The target is a bacterial sterol carrier protein.

Target sequence: MGLFKDSDDVYDTLGVFFEELLAHPDLGTKMANLNMVMHVRYTEPLADLTLDTTLSPPVVRRGEEPERYDAWMEMKADIGNRFWLGDLNVAAAMARGQIKARGGVARLMRMIPVMKPAFGLYRARLEEMGRSDLLGAS

Starting nanobody, numbered sequentially along the chain: QVQLVESGGGLVQAGGSLRLSCAASGITFSISTMAWYRQDPGKQRALVARIYVSGRTKYDDSVKGRFTISRDNAKNTVHLQMNSLKPEDTAVYYCNARDLYSLKEYWGQGTQVTVSS

The predicted pose of the binder on its target:
């Protein structure tokens, strides 16, 4: 059984984190420079998040966006948690089918090293929420 | 120097209303998560309401529908509108800020709310 209770739990955790990431003075600027519409579909539980960095300011949208996107990803919510804790080898996860991706994958992969400070931001989000279960999963 | 200054506490009869205010200085208010916590004698501080950078809010179940948190980024203030007050709402209420950039947490000195039956 996964660590996230339901879709709202993903939205309140990863969704809020993405909003904070996009609002962060340094990390948000790096995200805005992507100038991409990125969609992440989480499963188990199902939750859909879109990061639109083509807007100023960038926005996070909850729910499926049927319009165009520049990159699309799908993974279990627990895999998303491990990634943002810095505990996931992305290339290996893709090879094992834990992450499915389409579109601008190369651009996203190049951003991983510059987004390492975001792991601390995510950990701080989980600490503020008292989510020791999510912090301990990795 | 960061300062969070609460105001608006006091004594009120059950069923009444109070509006708490917190004026923040020394932080970048627009990228801070703001919250109100309460502390009962002998207990740890507990979340009452939070307002995120995005404007999204979260409430403790015991205050949903009665309390409303809001923020004014132009004035660097956060408010807690407390309606339909009950004696069990009696506590010291603290303003809390979490700076998204430094990740540091700051607290006000607290304001007493007392609800008489």
């Amino acid at each position: 059984m996964g660590l996230f209770k339901d879709s709202d739990d993903v939205y309140d955790t990863l969704g809020v984190f993405f909003e904070e990431l996009l609002a962060h003075p340094d990390l948000g600027t790096k995200m805005a420079n992507l100038n991409m519409v990125m969609h992440v579909r989480y499963t188990e539980p199902l939750a859909d998040l879109t990061l639109d960095t083509t807007l100023s300011p960038p926005v996070v949208r909850r729910g499926e966006e049927p319009e165009r996107y520049d990159a699309w990803m799908e993974m279990k919510a627990d895999i998303g948690n491990r990634f943002w804790l810095g505990d996931l080898n992305v290339a290996a996860a893709m090879a094992r089918g834990q992450i499915k991706a389409r579109g601008g994958v190369a651009r996203l992969m190049r951003m991983i090293p510059v987004m390492k400070p975001a792991f601390g931001l995510y950990r701080a989000r989980l600490e503020e929420m008292g989510r020791s279960d999510l912090l301990g999963a990795s | 120097q960061v300062q969070l200054v609460e105001s608006g506490g006091g004594l009120v009869q059950a069923g009444g209303s109070l509006r708490l205010s917190c004026a923040a200085s020394g932080i970048t208010f627009s990228i801070s998560t703001m919250a109100w916590y309460r502390q009962d004698p002998g207990k740890q501080r507990a979340l009452v309401a939070r307002i995120y950078v995005s404007g999204r809010t979260k409430y403790d179940d015991s205050v949903k529908g009665r309390f409303t948190i809001s923020r004014d980024n132009a004035k660097n203030t956060v408010h807690l509108q407390m309606n339909s007050l009950k004696p069990e709402d009696t506590a010291v209420y603290y303003c809390n800020a979490r700076d998204l950039y430094s990740l540091k947490e700051y607290w006000g000195q607290g304001t007493q709310v007392t609800v008489s039956s």

Every structure and change in binding described here is a computer prediction rather than a measurement.

## Trial 1: I31F and V53F

Binder I31 rests against target P25, while binder V53 grazes target A23. Do I31F and V53F loosen the predicted hold?

Yes, greatly, and no reliable binding pose emerges. The rings may be too bulky for these spots.

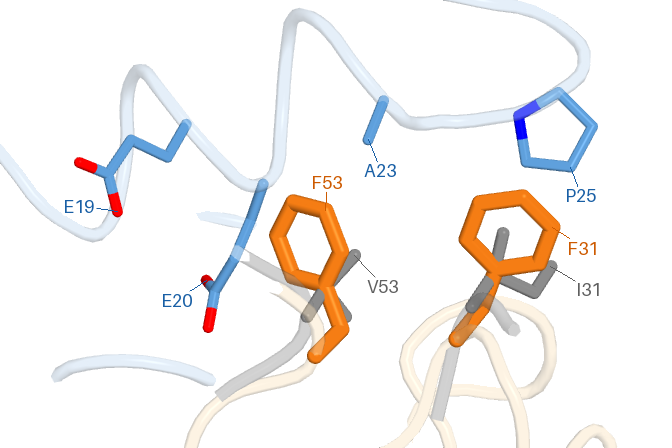
I31F and V53F near target E19, E20, A23 and P25, with old side chains gray, new ones orange and target residues blue. The close-ups each come from a single predicted structure, whose polar contacts are dashed; the text follows the consensus of the predictions, so the two can differ.

## Trial 2: V53G, R98Q and Y101L

Binder V53 brushes target A23, and binder R98 lies against target E128. Binder Y101 contacts target H24 and P25 and hydrogen-bonds to D26. True or false: V53G, R98Q and Y101L leave predicted binding about the same?

False: it is far weaker, with no dependable pose. Losing the tyrosine's ring and hydroxyl is one possible cause.

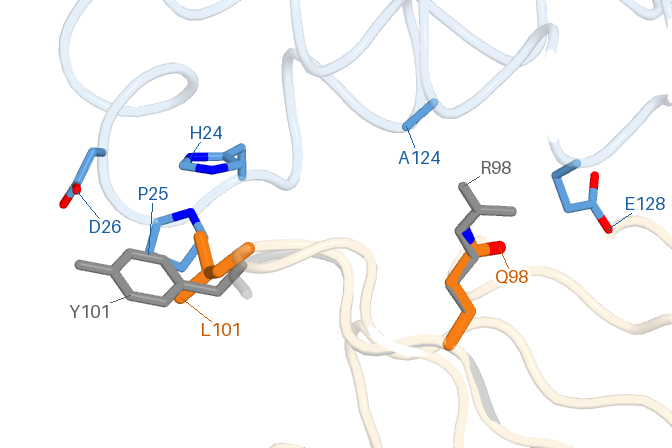
Y101L and R98Q, overlaid on the earlier pose, near target H24, P25, D26 and E128.

## Trial 3: R50T, R56D and L100N

Binder R50 and R56 form salt bridges with target E128 and E19, respectively. Binder L100 nestles among target E20, A23, H24 and L121. Would R50T, R56D and L100N mature the predicted affinity?

No, they erode it severely, leaving the pose uncertain. An aspartate could repel target E19, and asparagine is a poor substitute for leucine's greasy surface.

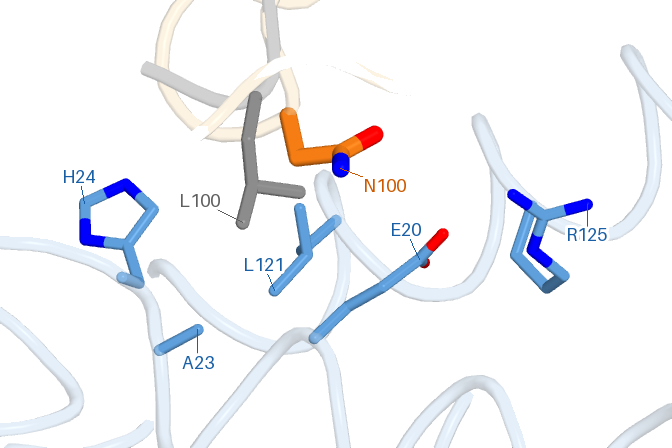
L100N, overlaid on the earlier pose, near target E20, A23, H24 and L121.

## Trial 4: R50K and Y52Q

Binder R50 pairs with target E128, and binder Y52 lies against target V16 and R125. Where does the R50K, Y52Q variant rank against the parent sequence in predicted binding?

Below it. K50 keeps the salt bridge, but Q52 only skims target V16, E20 and R125, so lost ring packing is the likelier culprit.

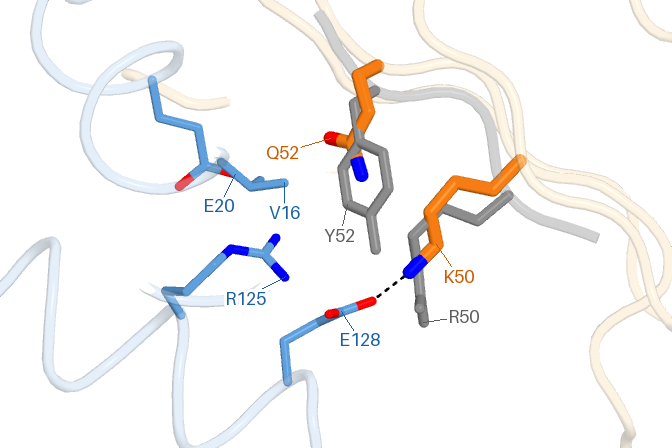
Y52Q and R50K near target V16, E20, R125 and E128.

## Trial 5: Y52R, R98K and L100I

Binder Y52 covers target V16 and R125, binder R98 meets target E128, and binder L100 touches target E20, A23, H24 and L121. Do Y52R, R98K and L100I weaken the modelled grip?

Yes, sharply, and no convincing pose remains. Among other possibilities, R52 would put a positive charge beside target R125.

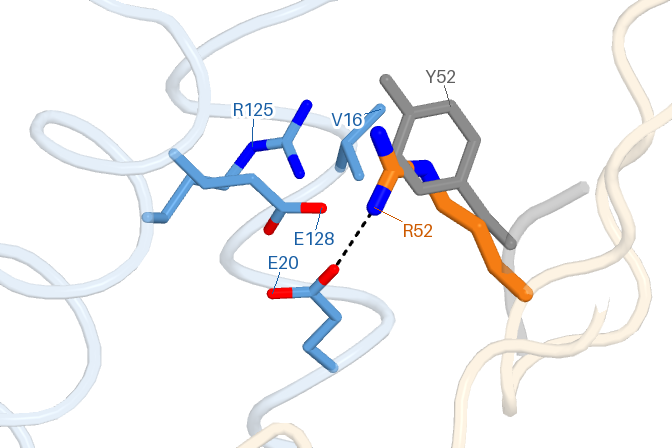
Y52R near target V16, E20, R125 and E128.

## Trial 6: R50N and R98F

Binder R50 and R98 both touch target E128, with R50 forming a salt bridge. Is it true that the R50N, R98F variant and the parent sequence are predicted to bind about equally?

No, the variant binds better in the model and becomes the parent sequence. N50 makes no lasting contact, but F98 settles against target A124 and E128. Its ring probably suits the alanine and the glutamate's carbon stem, though neither mutation is tested alone.

Elsewhere, binder T33 gains a hydrogen bond to target E20, binder K58 gains a salt bridge to target D12, and binder E105 ends up near the like-charged target E128. Binder Y52 loses target R125, and binder L100 loses target A23 and H24.

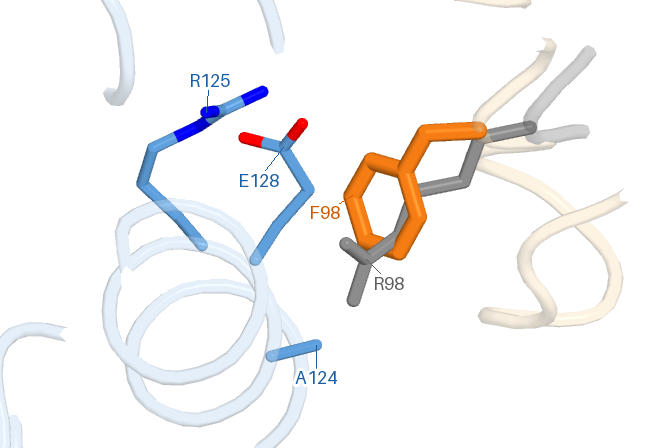
R98F near target A124, R125 and E128.

## Trial 7: T28I, N50R and E105K

Binder T28 and N50 have no stable target contacts, while binder E105 sits near target E128. Do T28I, N50R and E105K count as affinity-maturing in the model?

Yes, by a wide margin, and all three carry forward into the new parent sequence. R50 restores the salt bridge to target E128, despite lying near target R125, and binder Y52 regains its contact with R125. K105 just reaches target E128, while I28 makes no steady contact. The likely benefit is replacing repulsion with attraction around E128, though individual contributions are unresolved.

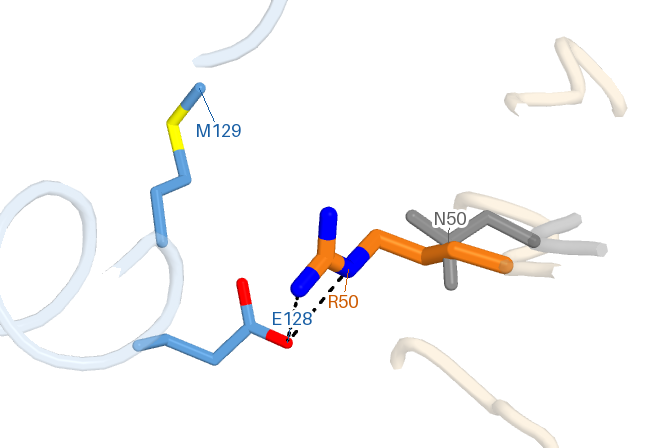
N50R near target E128 and M129.

## Trial 8: R56S, Y101R and K104A

Binder R56 pairs with target E19 and leans on R62, binder Y101 touches target H24 and P25, and binder K104 has no regular partner. How does predicted binding with R56S, Y101R and K104A compare with the parent sequence's?

It falls far below. S56 offers target E19 a hydrogen bond in place of the salt bridge, R101 retains only target P25, and A104 stays out of contact. New contacts elsewhere, including a hydrogen bond from binder Y37 to target E128, apparently cannot compensate.

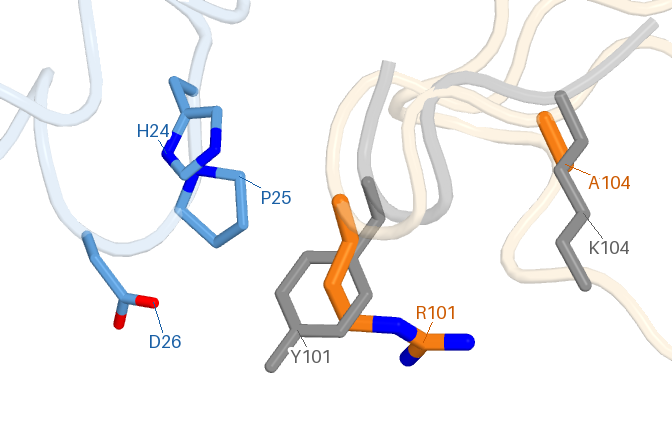
Y101R and K104A with target H24, P25 and D26.

## Trial 9: S54K and R56Y

Binder S54 hydrogen-bonds to target E19, which also forms a salt bridge with binder R56. Do S54K and R56Y reduce the predicted hold?

Yes, substantially. Both new residues touch E19, and Y56 hydrogen-bonds to it, but K54 supplies no replacement salt bridge. Simply moving a positive charge nearby seems insufficient.

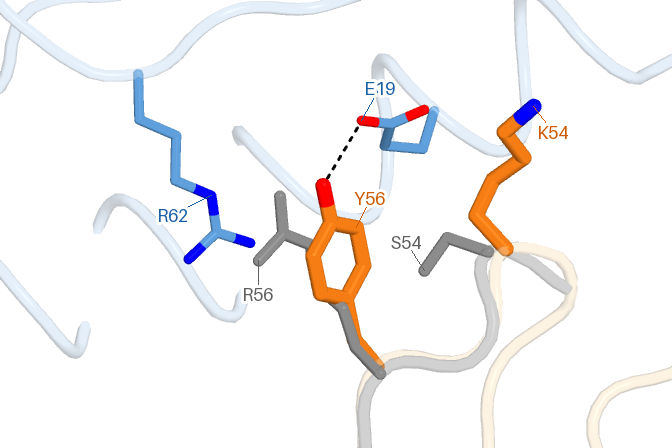
R56Y and S54K near target E19 and R62.

## Trial 10: I31N, F98Y and L100N

Binder I31 touches target P25, binder F98 spans target A124, R125 and E128, and binder L100 meets target E20. True or false: I31N, F98Y and L100N make little difference to computed binding?

False: it drops steeply, and the model finds no trustworthy pose. All three add polarity where nonpolar side chains were packing, which may explain the loss.

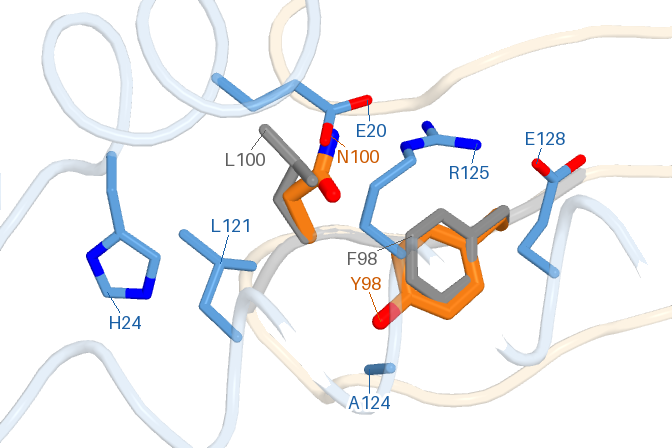
L100N and F98Y, overlaid on the earlier pose, near target E20, L121, A124 and E128.

## Trial 11: I31G, R56K and L100M

Binder I31, R56 and L100 contact target P25, E19 and E20, respectively. Would I31G, R56K and L100M improve the expected affinity?

No, it declines heavily, and the pose is unresolved. Glycine removes the side chain that met P25, but the two milder mutations could also contribute.

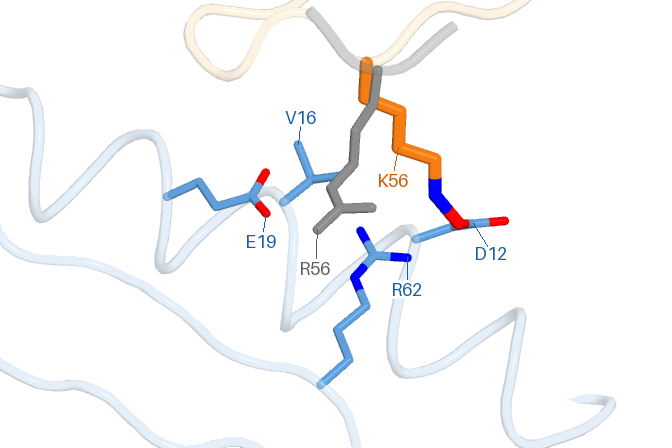
R56K near target D12, V16, E19 and R62.

## Trial 12: R50Y and R56Y

Binder R50 and R56 pair with target E128 and E19, although they lie near target R125 and R62. Where does the R50Y, R56Y variant stand in predicted binding?

Far below the parent sequence. Y50 hydrogen-bonds to target E128, while Y56 hydrogen-bonds to target D12 and touches R62. Binder T33 and Y52 also lose target R125. Relieving like-charge crowding seems not to repay the lost salt bridges.

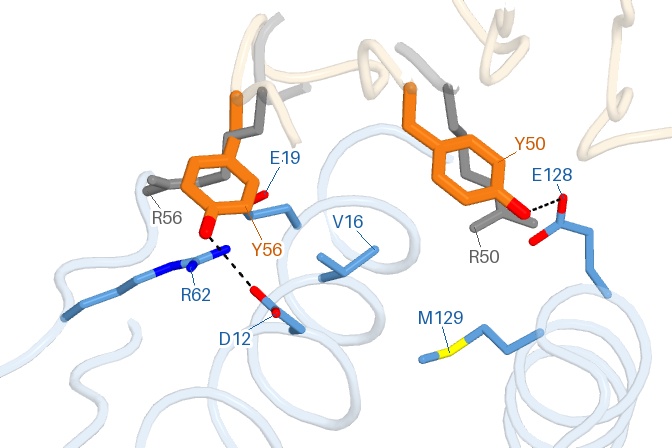
R56Y and R50Y near target D12, E19, R62 and E128.

## Trial 13: T33V, L100F and Y101M

Binder T33 hydrogen-bonds to target E20 and R125, binder L100 touches target E20, and binder Y101 rests on target H24 and P25. Do T33V, L100F and Y101M weaken the predicted grip?

Yes, greatly. V33 lacks the hydroxyl for those bonds, and M101 loses target H24. These losses probably outweigh the contact F100 adds with target L121.

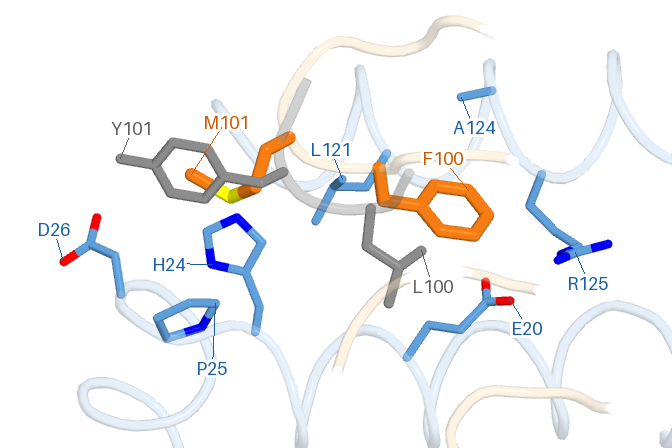
L100F and Y101M near target E20, H24, P25 and L121.

## Trial 14: L100A and Y101S

Binder L100 sits against target E20, and binder Y101 against target H24 and P25. Is it true that L100A and Y101S preserve modelled binding?

No, it is much weaker. A100 merely brushes target H24 and L121, and S101 hardly reaches H24. Both seem too small to fill the space.

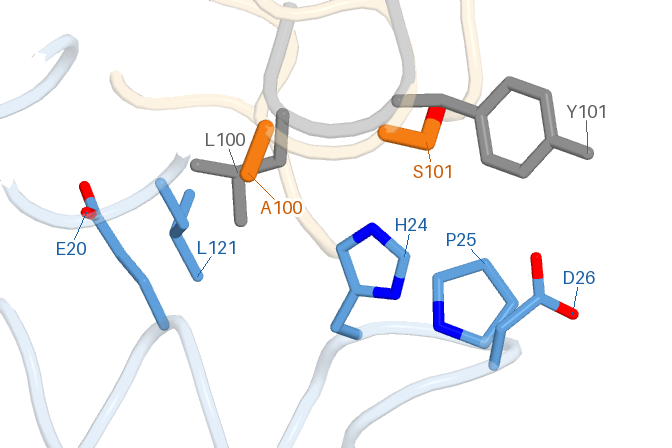
Y101S and L100A near target E20, H24, P25 and L121.

## Trial 15: Y52F and L100A

Binder Y52 contacts target V16 and R125, while binder L100 contacts target E20. Would Y52F and L100A mature the computed affinity?

No, they lower it. A100 still touches target E20, and F52 keeps target V16 but loses R125, hinting that the hydroxyl helps. The drop is milder than when L100A accompanies Y101S, suggesting that Y101 matters.

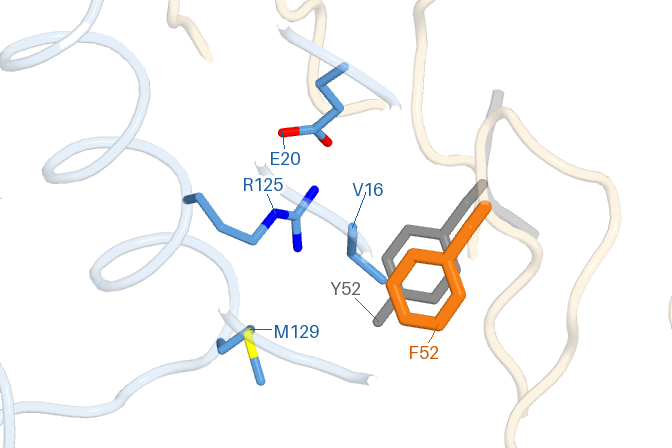
Y52F near target V16, E20 and R125.

## Trial 16: R50F, L100I and Y101F

Binder R50 pairs with target E128, binder L100 meets target E20, and binder Y101 covers target H24 and P25. How does the R50F, L100I, Y101F variant rank in predicted binding?

Far beneath the parent sequence. F101 keeps its contacts and I100 adds target A23, but F50 touches target E128 without a salt bridge. Binder K58 also loses its bridge to target D12, so weaker charge pairing is a plausible cause.

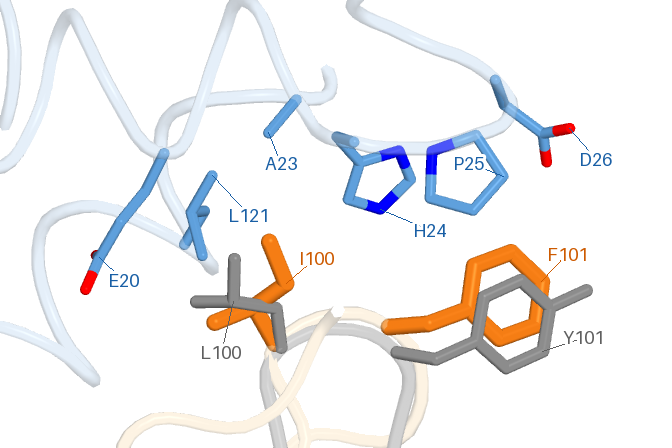
L100I and Y101F near target E20, A23, H24 and P25.

## What the target wants

The best design comes from trial 7. It differs from the start by T28I, R98F and E105K and is predicted to bind far better, with a confidently modelled interface.

Final sequence: QVQLVESGGGLVQAGGSLRLSCAASGIIFSISTMAWYRQDPGKQRALVARIYVSGRTKYDDSVKGRFTISRDNAKNTVHLQMNSLKPEDTAVYYCNAFDLYSLKKYWGQGTQVTVSS

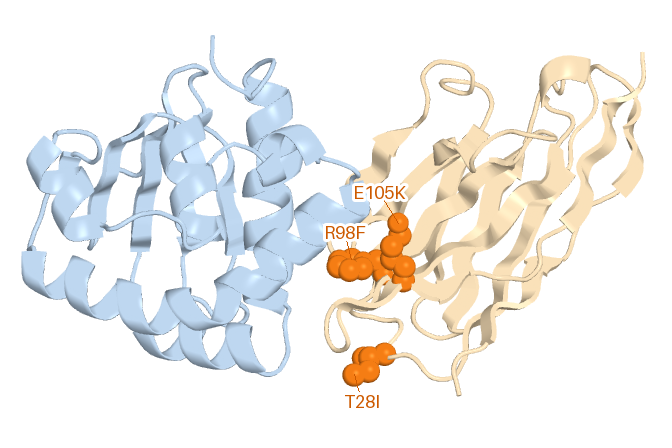
The final complex, with the target pale blue, the binder pale orange and side chains that differ from the start as orange spheres.

The predictions favor positive charges facing the target's acidic helix residues: binder R50 at E128, R56 at E19 and K58 at D12, with lysine rather than glutamate at binder 105. Small hydroxyl side chains supply hydrogen bonds, from binder T33 to target E20 and R125 and from binder S54 to target E19.

They also favor rings for packing: binder Y52 on target V16 and R125, F98 on target A124, R125 and E128, and Y101 on target H24 and P25. Aliphatic binder residues complete the fit, with I31 at target P25, V53 and L100 at target E20, and L103 at target A124.

The models suggest avoiding smaller or more polar replacements at these packing positions, and rings in place of the salt-bridging arginines. Because every trial combines mutations, these preferences describe the interface as a whole more securely than any single residue.